The starting design is an antibody Fv directed at an ArsR/SmtB family transcription factor from Micrococcales.

Target: MSTEVTARTSVLRALADPVRARVVEELAAGPQPAGELARRVGVSAPTMSKHLRTLLAAGLVVDARGEGDARLRVFRLDGGPVEEVRTWLDRVQAGWDEQLAAYRRHVELRTTTGADG

Starting design: VH: EVQLQESGPSLVKPSQTLSLTCSVTGDSIADGDWSWIRKFPGNKLEYMGYIWFSGDIDYHPSLKSRISITRDTSKNQYYLQLNSVTTEDTATYYCARDDEGYWGQGTSVTVSS VL: DIVLTQSPATLSVTPGDSVSLSCRASQSVSSYLHWYQQKSHESPRLLIKYTDELASGIPSRFSGSGSGTDFTLSINSVETEDFGMYFCQQDLRHPLTFGGGTKLEIK

Folding the sequences together gives this model.
Amino acid sequence: MSTEVTARTSVLRALADPVRARVVEELAAGPQPAGELARRVGVSAPTMSKHLRTLLAAGLVVDARGEGDARLRVFRLDGGPVEEVRTWLDRVQAGWDEQLAAYRRHVELRTTTGADG
Amino acid sequence: EVQLQESGPSLVKPSQTLSLTCSVTGDSIADGDWSWIRKFPGNKLEYMGYIWFSGDIDYHPSLKSRISITRDTSKNQYYLQLNSVTTEDTATYYCARDDEGYWGQGTSVTVSS
Amino acid sequence: DIVLTQSPATLSVTPGDSVSLSCRASQSVSSYLHWYQQKSHESPRLLIKYTDELASGIPSRFSGSGSGTDFTLSINSVETEDFGMYFCQQDLRHPLTFGGGTKLEIK
């Protein structure tokens, strides 16, 4: 089982929390400092810190080079991990669509021939 | 092992500034989340403020106009400054590593003439 | 501010009894409710995090339950070292708040 599967599982676990999902949505609109994220999401500083560390460890969030106060870290999404999950879901969906198409052909063949072979 | 130790005056006069230092050993303050908490007579606990690993700072709204928390990573220390104290600020003050649940021993501060 | 109301204020028990301490929040804190123990002349010690997760080194006779606004700390078979103050604390919403505490004392 490859590094891809391990990384994908880590990303999915990180996204499974409502606070972390909301953080990802907020960062999709642009980089921000942790304090601004806490205010926008509506959670306390320790709660945001915990979730932000989880997102950093999963690679979903990275430091961004910000303008302004150099003492404050600015965070942004890394699109790579999201792309990997999207690609995997696309593969699963394609396999499912193929199974449905094969089933449909099987049903249609039986109805046009009128008998089980 | 991570250890936190509060230091500063035990007696401060009203209207003066209370200044406390938290000295940390066994870990770097640059990598944790650090807070100041106080316990009033009567066992009431209050979070005063919080400095994040990211550098962000958050203060209790009732203290916002007179509190300052800063850090010095080269000394592995962080600091509390509380301006314009009154007798209502008499409490035991704790520094804590919030993300690990470690607290210092506490330092008793009395605000009195 | 989210107010945490602990009851009872004092609970007198004999070692070996099983007890439950209540913490009620003025609005939902989801699962973001923690429990601390503070014995005389000691710093607070984290017992339970996130409603029901035992902190490292805490005996299994401690357990937590609840959600939203109603939370319980349970101690199965109280031991003599368990007497002291117990505080609940929420960290979902700023400002962080503590309950007023429950004193567990020997009968």

H: and L: mark the heavy and light chains, each numbered sequentially, and unprefixed residues belong to the target. All structures and outcomes here are computed predictions, untested by experiment.

The Fv straddles the target helix running from Ala45 to Leu56. CDR-H2 supplies most of the packing, while H:Asp33 and H:Asp99 form salt bridges with Arg53. CDR-L3 hydrogen-bonds to Gly42, Ser44 and Thr47 near the start of the helix.

## Round 1

H:S54T/G55L/D58P alters CDR-H2, where H:Ser54 rests on Phe75, H:Gly55 has no stable contact and H:Asp58 grazes Ala45. The variant is much less likely to bind, by the model, and has no reliable placement. Losing a flexible glycine and adding a rigid proline may distort the loop. The starting design remains the current lead.

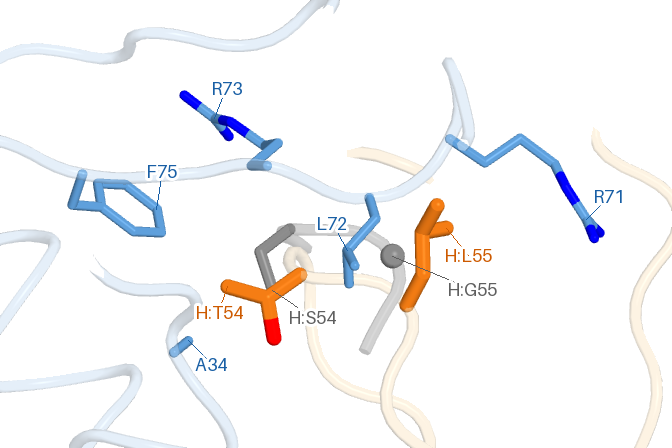
H:S54T/G55L near Ala34, Arg73 and Phe75, with old side chains gray, new ones orange and target residues blue. Dashes in these pictures mark polar contacts in a single prediction; the text goes by what most predictions agree on, which may be fewer bonds.

## Round 2

H:W52F and L:D91E replace a tryptophan lying against Ala34, Ala45, Met48 and Ser49, and an aspartate whose backbone bonds to Ser44 and Thr47. The predicted effect is strongly positive, and both edits are kept. H:Phe52 covers Ala45, Pro46 and Ser49. L:Glu91 retains the backbone bonds, reaches Pro46 and forms a salt bridge with Lys50, as H:Asp98 now does too. The smaller ring, the longer acid or both may improve the fit.

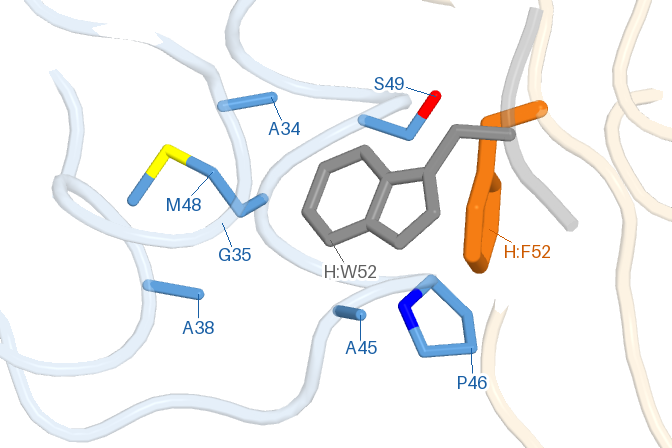
H:W52F beside Ala45, Pro46, Met48 and Ser49.

## Round 3

H:F53W and L:L96F enlarge two side chains. H:Phe53 contacts Ser49, Arg53, Leu56, Arg73 and Phe75, and L:Leu96 meets Pro46. The result is a far poorer predicted binder and is dropped. The model finds no dependable pose, perhaps because the added bulk crowds the helix.

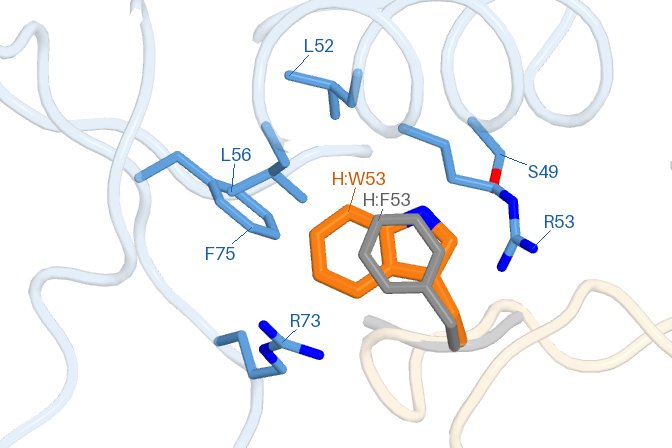
H:F53W, overlaid on the earlier design's pose, among Arg53, Leu56 and Phe75.

## Round 4

H:D98W and L:R93K change the aspartate paired with Lys50 and the arginine bonded to the Gly42 backbone. By the model, this design is more likely to bind, and it becomes the current lead. H:Trp98 lies against Pro46, L:Lys93 preserves the Gly42 bond, and H:Phe52 shifts from Pro46 toward Ala34 and Gly35. Both salt bridges to Lys50 disappear, suggesting that they are dispensable and that a nonpolar neighbor may suit Pro46.

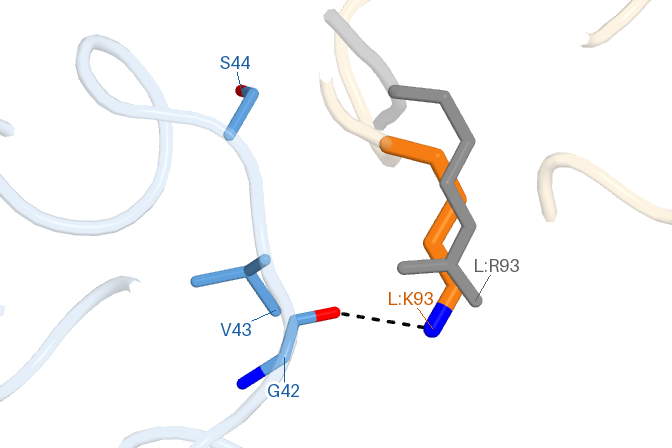
L:R93K next to Gly42, Val43 and Ser44.

## Round 5

H:D58E/D99G and L:L96V involve residues that touch Ala45, Arg53 and Pro46, respectively. The variant is a better predicted binder, so all three edits carry forward. H:Glu58 adds a hydrogen bond to the Ala45 backbone, and L:Val96 still meets Pro46. H:Gly99 gives up the salt bridge, but the H:Asp31 backbone now bonds to Arg53, while H:Phe53 gains Leu52 and L:His94 gains Ser44. These small adjustments together may outweigh the lost charge pair.

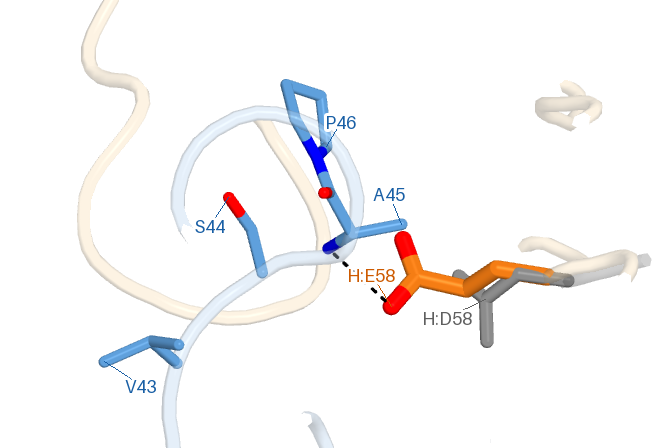
H:D58E near Ser44, Ala45 and Pro46.

## Round 6

H:D56A and L:K93T shorten two side chains that bond to target backbone, at Gly35 and Gly42 respectively. H:Asp56 also lies against Ala34 and Gly35. The predicted effect is negative, and the current lead stands. Both replacements only brush the target, and H:Phe52 loses Ala34, Gly35 and Met48. The missing hydrogen bonds are a likely cause.

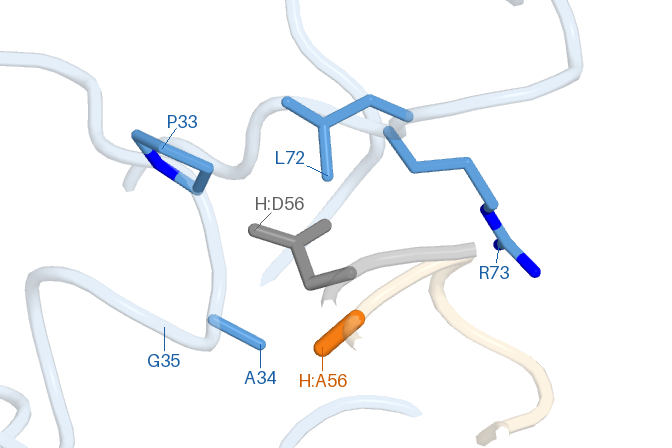
H:D56A beside Ala34, Gly35 and Leu72.

## Round 7

H:F52H/F53E puts polar residues in place of two rings. H:Phe52 spans Ala34, Gly35, Ala45, Met48 and Ser49, while H:Phe53 covers Leu52, Arg53, Leu56 and Phe75. The model rates this design less likely to bind, and it is set aside. H:His52 bonds to Ser49 and H:Glu53 pairs with Arg65, but these links apparently cannot make up for uncovering hydrophobic surface.

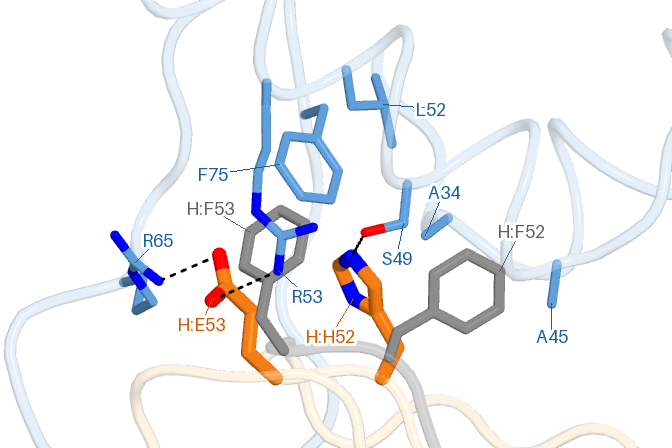
H:F52H/F53E with Ser49, Leu52, Arg65 and Phe75.

## Round 8

H:D33Y/Y50R and L:L92M affect three contacts: H:Asp33 with Ser49 and Arg53, H:Tyr50 with Ala45 and Pro46, and the L:Leu92 backbone with Ser44. The predicted effect is sharply negative, and none is kept. No trustworthy complex emerges. Removing an acid and adding arginine plausibly works against a helix carrying Lys50 and Arg53.

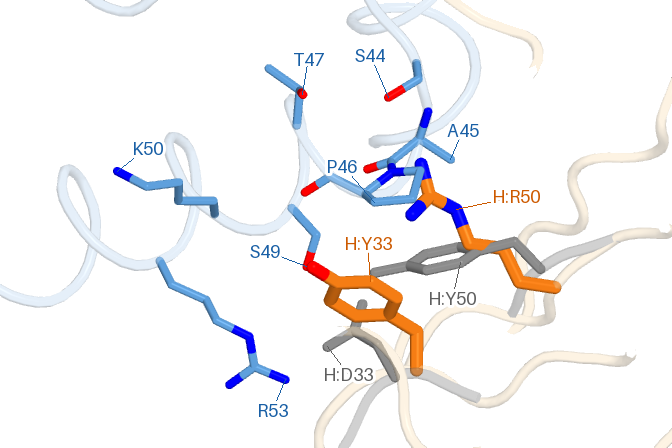
H:D33Y/Y50R, superimposed on the earlier design's pose, near Pro46, Ser49 and Arg53.

## Round 9

H:F53G/E58Q removes the ring over Leu52, Arg53, Leu56 and Phe75 and neutralizes the glutamate bonded to Ala45. This gives a poorer predicted binder, which is discarded. H:Gln58 keeps the Ala45 contacts, whereas H:Gly53 merely grazes Arg73, so the missing ring is the likelier cause.

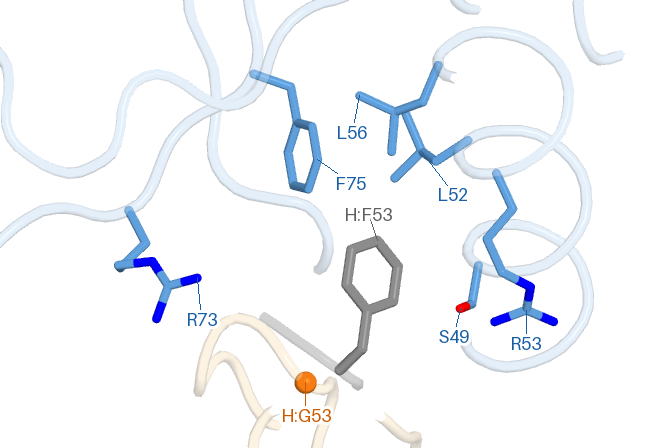
H:F53G facing Leu52, Arg53, Leu56 and Phe75.

## Round 10

H:F53Y/D56E and L:Y50E change the same ring, the aspartate at Ala34 and Gly35, and a tyrosine resting on Lys50. Binding is less likely, by the model, so the current lead is retained. H:Glu56 adds a bond to the Ala34 backbone and L:Glu50 forms a salt bridge with Lys50, but H:Tyr53 loses Leu52 and Leu56. Its hydroxyl may suit those leucines poorly.

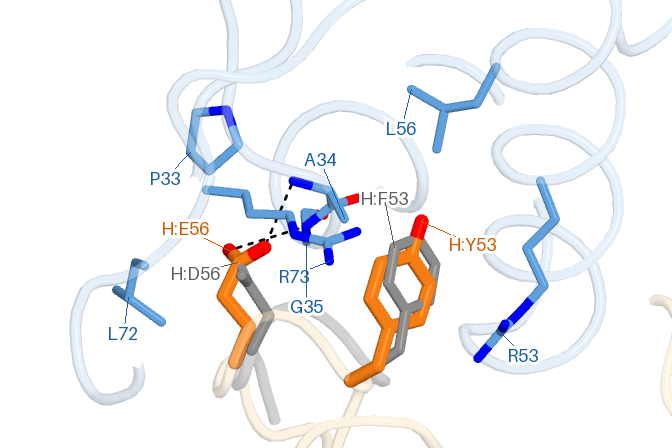
H:F53Y/D56E near Ala34, Gly35, Arg53 and Leu56.

## Round 11

H:W98L and L:E91S shrink two residues touching Pro46, the second also bonded through its backbone to Ser44 and Thr47. The predicted effect is about neutral, and neither is adopted. H:Leu98 only skims Pro46, while L:Ser91 keeps the backbone bonds and adds another to Thr47. Neither large side chain appears essential.

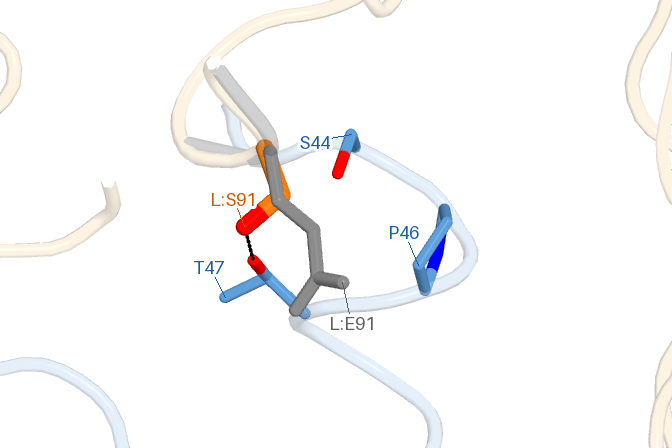
L:E91S beside Ser44, Pro46 and Thr47.

## Round 12

H:F53Y, at the ring covering the leucine patch, is paired with L:Y32W, at a tyrosine that rests on Thr47 and bonds to His51. The predicted effect is negative, and the pair is dropped. H:Tyr53 bonds to Asp63 but again leaves both leucines. L:Trp32 contacts Thr47, Lys50 and His51 without the hydrogen bond. Either loss could explain the decline.

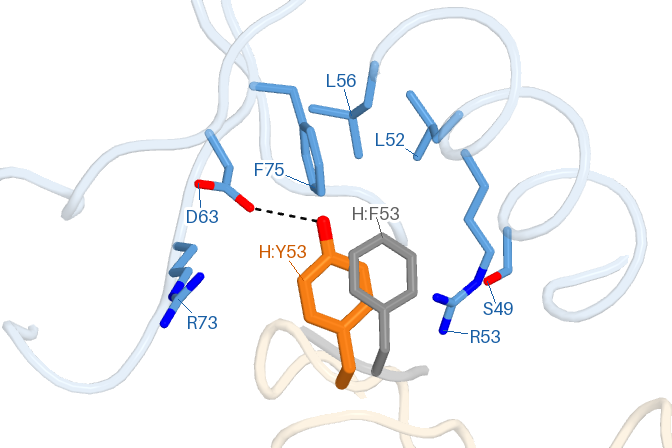
H:F53Y among Arg53, Leu56, Asp63 and Phe75.

## Round 13

H:G32D/W98I replaces a glycine that grazes Arg53 and the tryptophan on Pro46. The variant is about as likely to bind, by the model, and the current lead stays. H:Asp32 forms a salt bridge with Arg53, and H:Ile98 has no lasting contact. The changes may cancel, or both may matter little.

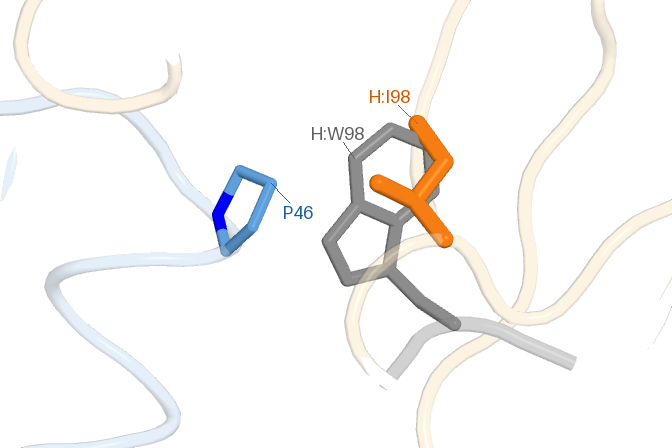
H:W98I near Pro46.

## Round 14

H:F52L/E58D trims the ring between Ala34 and Ser49 and the glutamate bonded to Ala45. The result is a comparable predicted binder and is not carried forward. H:Leu52 touches only Ala45 and Ser49, and H:Asp58 loses the hydrogen bond. New bonds from H:Ser54 to Arg73 and H:Asp56 to Ala34 may compensate.

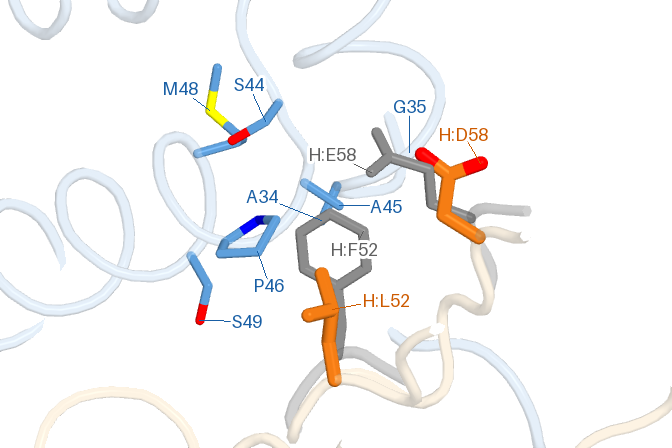
H:F52L/E58D around Ala34, Ala45 and Ser49.

## Round 15

H:F53W/E58D and L:Y50F alter the ring on the leucine patch, the glutamate at Ala45 and the tyrosine on Lys50. The model makes this a poorer predicted binder, and the edits are not kept. H:Trp53 bonds to Ser49 and reaches Arg73 but loses Leu52. H:Asp58 lacks the Ala45 bond, and L:Phe50 still meets Lys50. Since H:E58D was tolerated in round 14, the larger ring is a plausible cause.

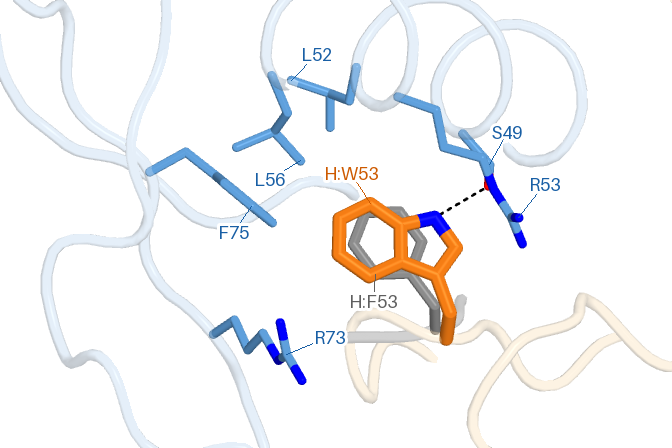
H:F53W among Ser49, Leu52, Leu56 and Phe75.

## What the predictions favor

The best design comes from round 5 and carries H:W52F/D58E/D98W/D99G and L:D91E/R93K/L96V. It is a far better predicted binder than the start, with a confidently modelled interface.

Final design: VH: EVQLQESGPSLVKPSQTLSLTCSVTGDSIADGDWSWIRKFPGNKLEYMGYIFFSGDIEYHPSLKSRISITRDTSKNQYYLQLNSVTTEDTATYYCARWGEGYWGQGTSVTVSS VL: DIVLTQSPATLSVTPGDSVSLSCRASQSVSSYLHWYQQKSHESPRLLIKYTDELASGIPSRFSGSGSGTDFTLSINSVETEDFGMYFCQQELKHPVTFGGGTKLEIK

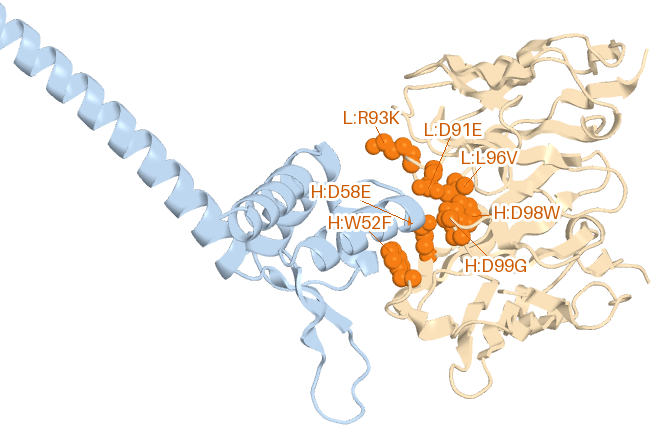
The final complex, with the target pale blue, the binder pale orange and side chains that differ from the start as orange spheres.

Every round combines edits, so individual preferences are inferences. The predictions favor phenylalanine at H:53, over Leu52, Arg53, Leu56 and Phe75, since every variant replacing it is a poorer predicted binder. They favor a medium-sized hydrophobic residue at H:52, either phenylalanine or leucine, with H:Tyr50 and a compact aliphatic residue at L:96 against Pro46.

Around this core, they favor H:Asp33 at Ser49 and Arg53, H:Asp56 at Gly35, L:Tyr32 at His51, and a long basic side chain at L:93 reaching Gly42. L:91 and L:92 hydrogen-bond through their backbones. L:91 tolerates serine, H:58 either acid, and H:98 several hydrophobic residues.

The changes to avoid are trading hydrophobic packing for extra salt bridges, enlarging H:53 and L:96 together, adding positive charge opposite the basic helix, and stiffening CDR-H2.